# Fitting a helical minibinder to glutathione transferase

How can a helical binder satisfy a surface that mixes greasy side chains, charged lysines and exposed loop backbone? That is the problem this site on a Bursaphelenchus glutathione transferase poses for a 68-residue minibinder.

Target sequence: MPQYKLTYFNLRGLAEAIRCCLHYGGIEFEDRRVLKGEWAELKPKTPNGTVPLFEVDGKMLTQSGAILRYVSRLTGLTGKDSWEEAKADETFHYFIDALTKDAGPYIWDKAGIFKAADIDAAYKAFVPAATKHLTYYSKMLDEAGNGYLLKSGLTYADFVVYSHALTLRNVDPELAKQFPKVYEFVERIEKLPQLQEYLKIRPNSVN

Starting binder: QKSKEELEKLYNEVWAKMQELEEKYNKAVDEGGSEEELDELWDKIMEAYQELQALLMQLMDKIMSDNQ

Predicted structure:
């Protein structure tokens, strides 16, 4: 068995789908959560000065999307064919775009990372962006019709959207109530037997 | 090397500019703006977007390196 290690900050962010894939597949790994104050020493030891960082017997892989696809292949979570693999990758990139646009000043202020200069303007921009993403996820669930985002069943795309939906609910619970299918899906992910031990110990975070 | 406060101010400024550009883009779409106008606005929006990603990475670096 290779020794696996994932290094990231102590929050869901770009690492959570990776963690969920590893736990779902029963892969033992070190979940190294970098705490405030530790990053200055760790940063120069990473290939690119960035996290997430994934290690396989000390060999290093960077870029959250590359790591996610590698881990999803290890755990059988890539989808049933090349089309579903592309749709899962599309969903990941949709999340990355949302992370930057939705994670504008409103999300960062609510997460306590830094203050928005104008929280009301930040919220006005946040709502249509989050609504667009939640609408898109709800439509994927409807089209798949099986409780997951893709027709074959569970893929890494489900863990990507699960984590994003948690962030959106944490920062705007009232908006989240308008998307019952998405949050029924969130509950479905959280009831997966393979995630139960992880979810009991997962630290709380806004994002 | 910019301080956390300088990065925060710059992030908010670039974000506000991106919101203005997106508003102009949406208005141009509604009013039937030329393809050239829409492409130019889109390029500026994408430049602002890339700058925001870089600023966020620098902010996280400062925040997570700070040993208060």

Every structure and binding verdict here comes from computation rather than experiment. Each mutant is built on and compared with the template, the best design so far, which changes only when a mutant improves on it.

## Leu56Ala

True or false: Leu56Ala would boost affinity for the target?

False; predicted affinity stays about level. Leucine in the binder's second helix rests against target Trp108, which alanine hardly reaches, so that contact seems to contribute little.

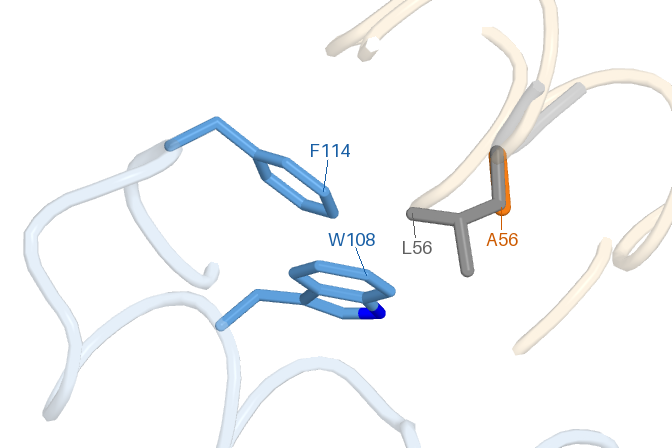
Leu56Ala, with the old side chain gray, the new one orange, and target Trp108 and Phe114 blue. The close-ups each come from a single predicted structure, whose polar contacts are dashed; only those that persist from model to model count as bonds in the text.

## Glu8Gly

I only have budget for mutants that improve binding. Does Glu8Gly qualify?

It qualifies; predicted binding rises sharply, and this becomes the template. Glutamate in the first helix lies against target Phe114, whereas glycine only grazes it. Binder Leu59 replaces Met60 against target Ile113, and binder Ser65 gains a hydrogen bond to the target's Ala40 backbone. Removing a charged side chain beside an aromatic ring may let the binder settle more comfortably.

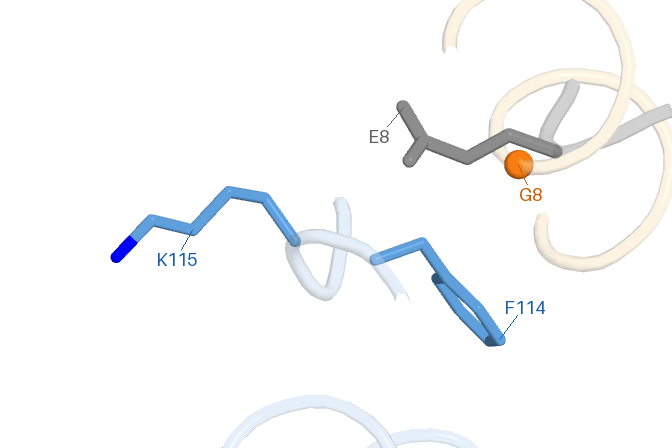
Glu8Gly beside target Phe114 and Lys115.

## Asn12Phe + Met60Val + Ile63Val + Met64Leu

Would Asn12Phe + Met60Val + Ile63Val + Met64Leu outcompete the template?

No, it is predicted to lose. Phe12 adds packing but forfeits asparagine's hydrogen bonds to the target backbone at Lys115 and Ala117. Val60 withdraws from target Phe9, and Leu64 loses target Leu35 and Lys36, while Val63 keeps target Ile113. No single substitution can be blamed.

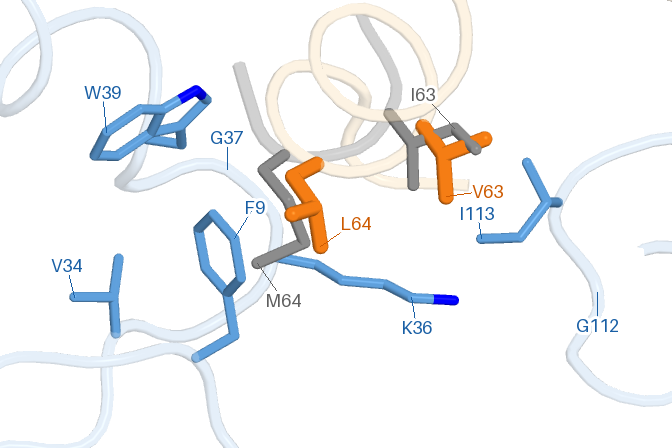
Met64Leu + Ile63Val near target Phe9, Trp39 and Ile113.

## Asn12His + Leu56Met + Ile63Val + Ser65Thr

For my report, what is the expected effect of Asn12His + Leu56Met + Ile63Val + Ser65Thr?

It is expected to diminish binding. His12 meets target Pro105 and abandons the loop hydrogen bonds, while Thr65 loses the bond to target Ala40. Val63 retains target Ile113 and Met56 newly reaches it, apparently without compensating.

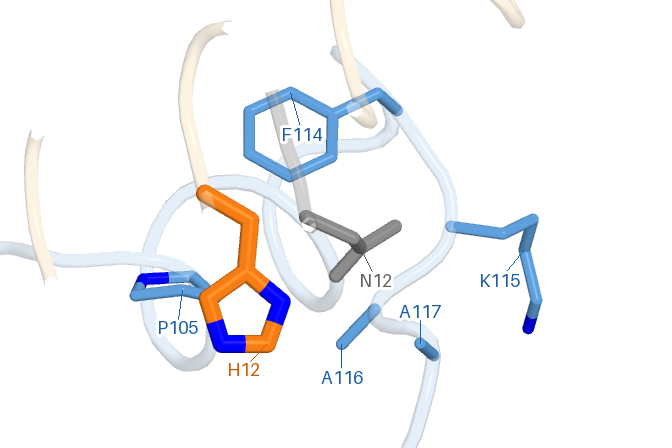
Asn12His near target Pro105, Lys115 and Ala117.

## Tyr49Leu + Ile63Phe + Met64Trp + Asp66Ser

Is binding gained or reduced with Tyr49Leu + Ile63Phe + Met64Trp + Asp66Ser?

Gained, by prediction, and all four substitutions enter the template. Trp64 keeps methionine's target partners Phe9, Leu35, Lys36 and Trp39, and adds Asn10, Leu11, Val34 and a backbone hydrogen bond with Glu38. Phe63 spans target Ile113 and Lys36. Leu49 still meets target Lys101, and Ser66 stays peripheral. The broad indole plausibly fills its largely hydrophobic recess better, though this mutant cannot isolate its share.

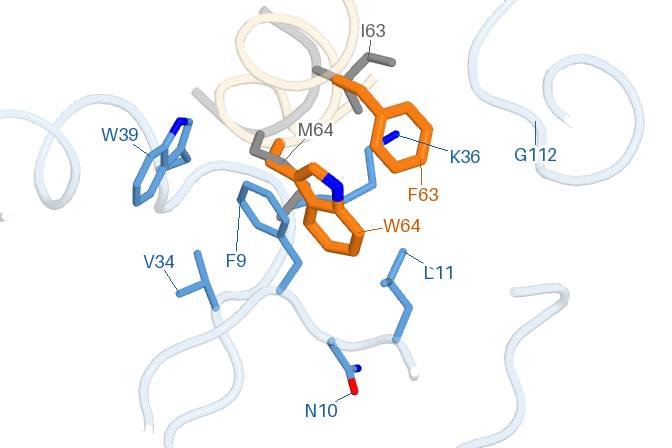
Met64Trp + Ile63Phe among target Phe9, Leu11, Val34, Lys36 and Trp39.

## Asn12Leu

True or false: Asn12Leu would boost affinity?

False; predicted affinity goes down. Leucine adds contact with target Pro105 and Phe114 but cannot hydrogen-bond to the backbone of Lys115 and Ala117. Since the two side chains are similar in size, the missing amide is the likely cause.

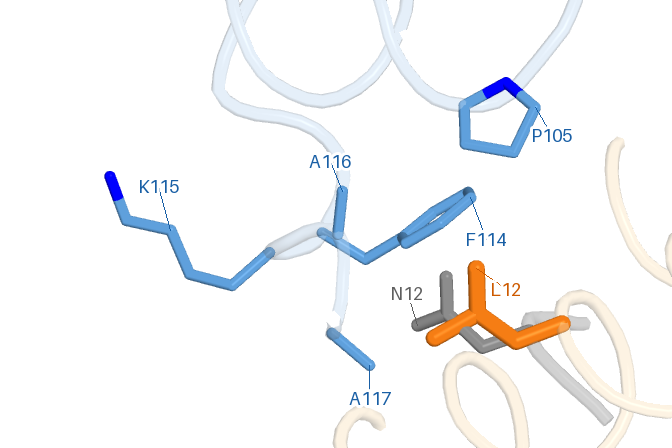
Asn12Leu beside target Pro105 and the Phe114 to Ala117 stretch.

## Gln1Ser + Gly8Glu + Trp64Met + Asn67Gly

If I can afford only improvements, does Gln1Ser + Gly8Glu + Trp64Met + Asn67Gly qualify?

It doesn't; predicted binding falls steeply. Met64 gives up target Asn10, Leu11, Val34 and Leu35. Glu8 returns against target Phe114, now also bonding to the Lys115 backbone. Binder positions 1 and 67 have little or no contact, making the two reversions the likelier causes.

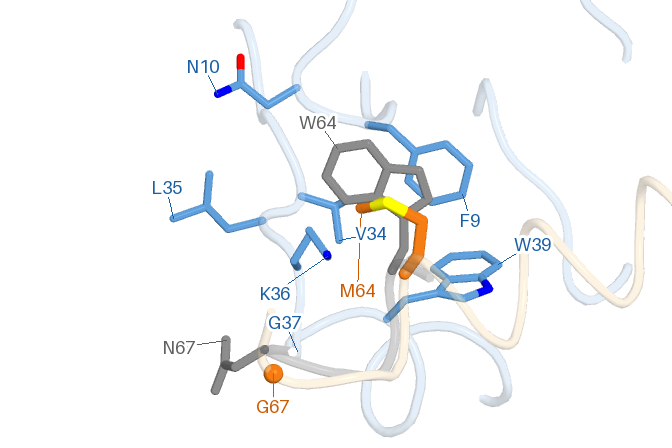
Trp64Met + Asn67Gly near target Phe9, Val34, Gly37 and Trp39.

## Leu49Phe + Leu56Phe + Phe63Tyr + Trp64Phe

Would Leu49Phe + Leu56Phe + Phe63Tyr + Trp64Phe outcompete the template?

No, the prediction has it losing. Binder positions 49, 56 and 63 keep their partners, and Phe49 adds target Thr100. Phe64, however, misses target Asn10, Val34, Leu35 and Lys36, and binder Tyr11 slips off target Trp108. A smaller aromatic ring may be insufficient at position 64.

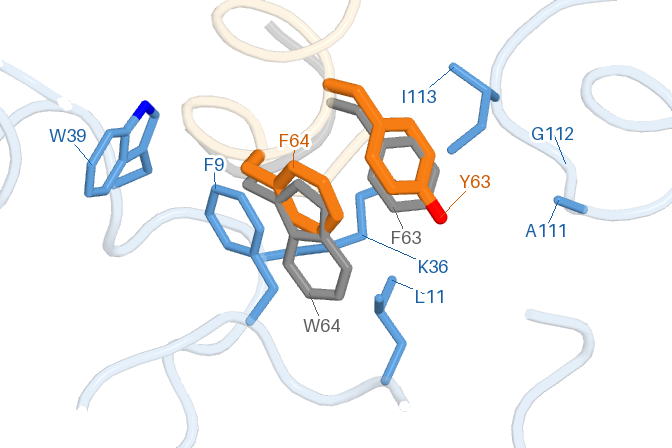
Trp64Phe + Phe63Tyr with target Phe9, Leu11, Trp39 and Ile113.

## Leu59Ile

Briefly, what is the expected effect of Leu59Ile?

Essentially no effect on binding is expected. Either isomer offers target Phe114 a hydrophobic surface. Binder Met60 loses target Phe9 and binder Trp64 loses target Val34, at no evident cost.

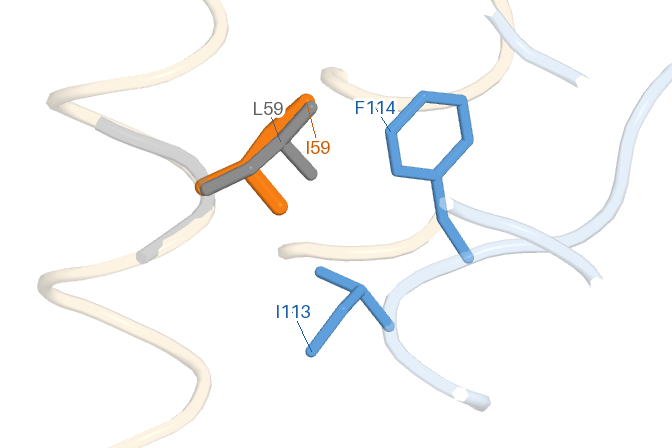
Leu59Ile beside target Ile113 and Phe114.

## Trp15Phe + Trp42Glu + Phe63His + Trp64Met

Is binding gained or reduced with Trp15Phe + Trp42Glu + Phe63His + Trp64Met?

Reduced, as modelled. Phe15 picks up target Gly104 but loses Ala121 and Ala122, and Met64 again covers less of its recess. His63 keeps phenylalanine's partners, and position 42 makes no lasting contact. Shrinking the two interface tryptophans is the probable cost.

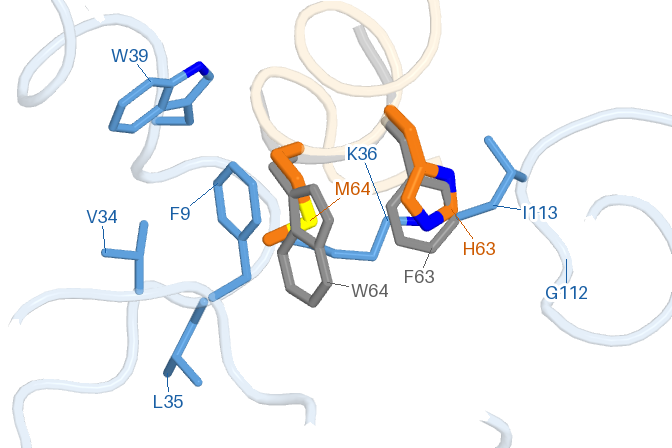
Trp64Met + Phe63His near target Phe9, Lys36, Trp39 and Ile113.

## Trp64Val

True or false: Trp64Val would boost affinity?

False; computed affinity drops sharply. Valine still touches target Phe9 and Trp39 but loses Asn10, Leu11 and Val34 through Lys36, plus the backbone bonds with Glu38 and Trp39. Neighbouring binder Ser65 also releases target Ala40. This lone substitution suggests that the indole both fills the recess and seats the helix end for hydrogen bonding.

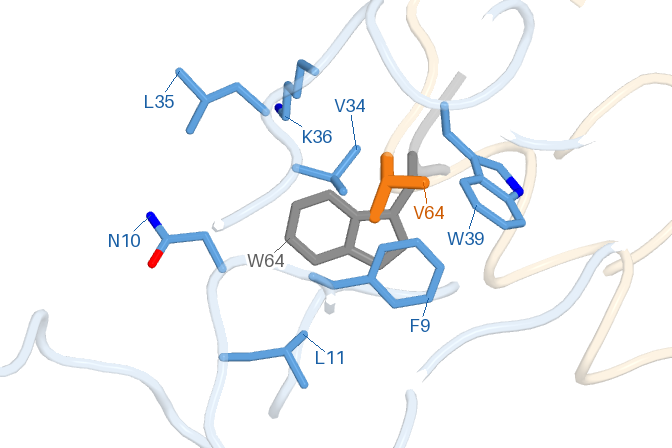
Trp64Val among target Phe9, Asn10, Leu11, Val34 and Trp39.

## Asn12Tyr + Trp15Ile + Trp64Ile + Ser66Tyr

My budget covers only stronger binders. Does Asn12Tyr + Trp15Ile + Trp64Ile + Ser66Tyr qualify?

It doesn't; predicted binding is far weaker. The mutant cannot be placed reliably on the target, so its contacts are unknown. Removing the binder's Asn12 amide and both interface tryptophans plausibly leaves too little to anchor it.

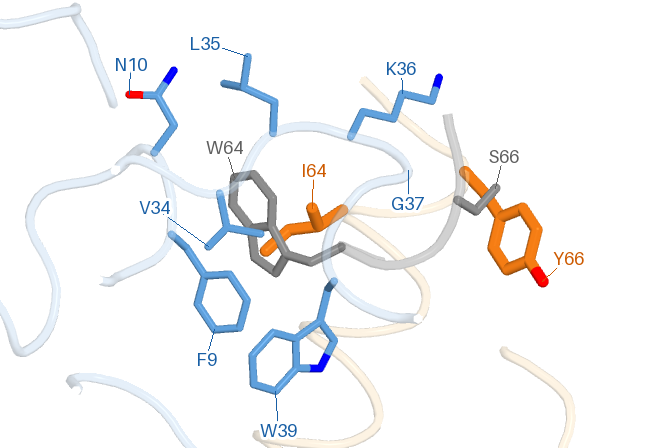
Trp64Ile + Ser66Tyr with target Phe9, Lys36, Gly37 and Trp39.

## Gln53Leu

Would Gln53Leu outcompete the template?

Plausibly not; they are predicted to be evenly matched. Glutamine's hydrogen bond to the target's Thr100 backbone gives way to leucine packing against the same residue, apparently a fair exchange.

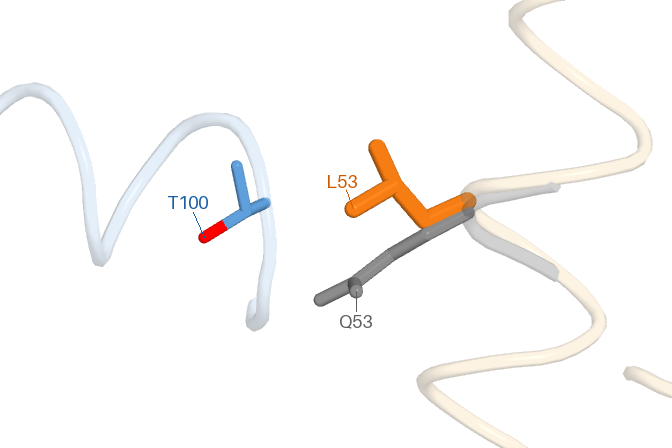
Gln53Leu beside target Thr100.

## Tyr11Val

What should my report give as the effect of Tyr11Val?

It is expected to diminish binding greatly. Tyrosine lies across target Pro105, Trp108 and Phe114, while valine no longer reaches Pro105. Binder Lys4 also loses its bond to the target's Ile113 backbone. Aromatic rings stack well against proline, and a short, branched side chain probably cannot fill the same space.

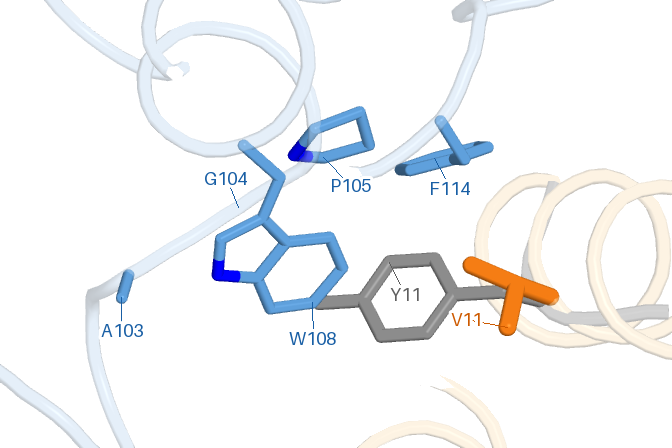
Tyr11Val among target Pro105, Trp108 and Phe114.

## Leu59Val

Is binding gained or reduced with Leu59Val?

Neither; predicted binding is about unchanged. Valine still reaches target Phe114, and contacts gained and lost elsewhere seem to balance. This position appears tolerant of different aliphatic shapes.

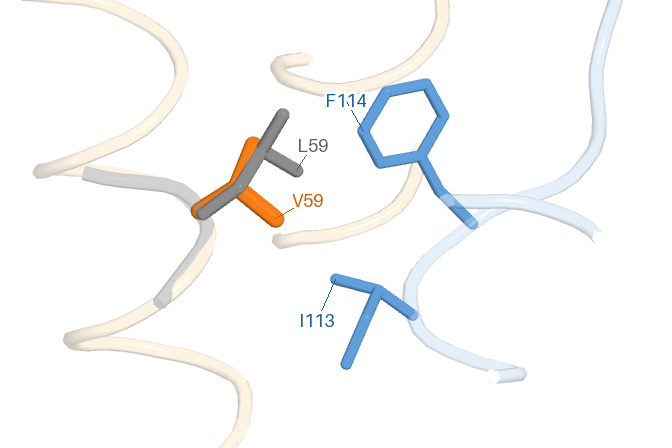
Leu59Val next to target Ile113 and Phe114.

## Asn67Glu

True or false: Asn67Glu would boost affinity?

False; modelled affinity stays roughly level. Both residues, in the binder's tail, only brush target Lys36 and Gly37, and the added negative charge forms no salt bridge with that lysine.

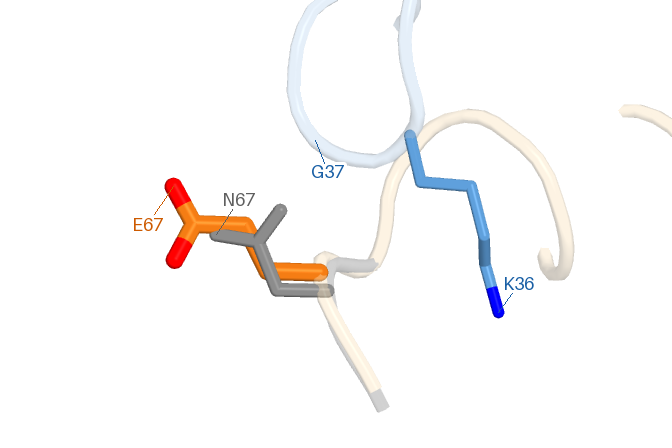
Asn67Glu near target Lys36 and Gly37.

## Gly8Val + Trp15Phe + Glu35Gln + Gln68Asn

With funds only for improvements, does Gly8Val + Trp15Phe + Glu35Gln + Gln68Asn qualify?

It doesn't; predicted binding goes down. Val8 puts bulk back against target Phe114, Phe15 loses target Ala121 and Ala122, and Asn68 drops a hydrogen bond to target Lys36. Any of these could contribute, whereas binder position 35 has no stable target contact.

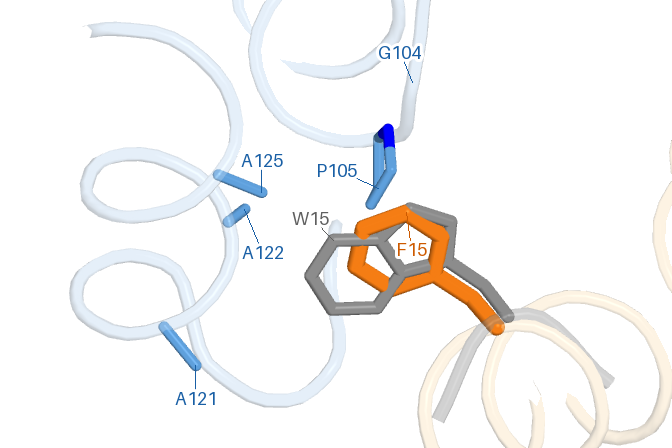
Trp15Phe with target Pro105, Ala121, Ala122 and Ala125.

## The resulting design

Which design is best overall?

It is Glu8Gly + Tyr49Leu + Ile63Phe + Met64Trp + Asp66Ser, which has a confidently modelled interface and is predicted to bind far better than the start.

Final binder: QKSKEELGKLYNEVWAKMQELEEKYNKAVDEGGSEEELDELWDKIMEALQELQALLMQLMDKFWSSNQ

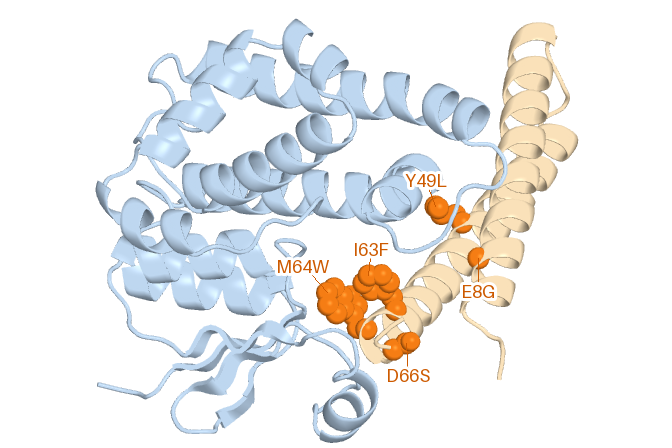
The final complex, with the target pale blue, the binder pale orange, and side chains that differ from the start as orange spheres.

## What does this target want from a binder?

The predictions favor large aromatics at the anchors: tryptophan at binder position 64, in the recess around target Phe9 and Trp39, and tyrosine at 11, across target Pro105, Trp108 and Phe114. Tryptophan at 15 also looks preferable, though it is replaced only alongside other substitutions. Beside the target's Phe114 to Ala117 loop, they favor glycine at binder position 8 and a hydrogen-bonding asparagine at 12.

Binder Phe63 and the salt bridge from binder Asp61 to target Lys43 belong to the modelled interface, but neither is tested alone. Binder positions 53, 56, 59 and 67 tolerate the single substitutions tried. The predictions argue against shrinking the aromatic anchors, restoring glutamate at 8, or trading the backbone hydrogen bonds of Asn12 for more hydrophobic contact.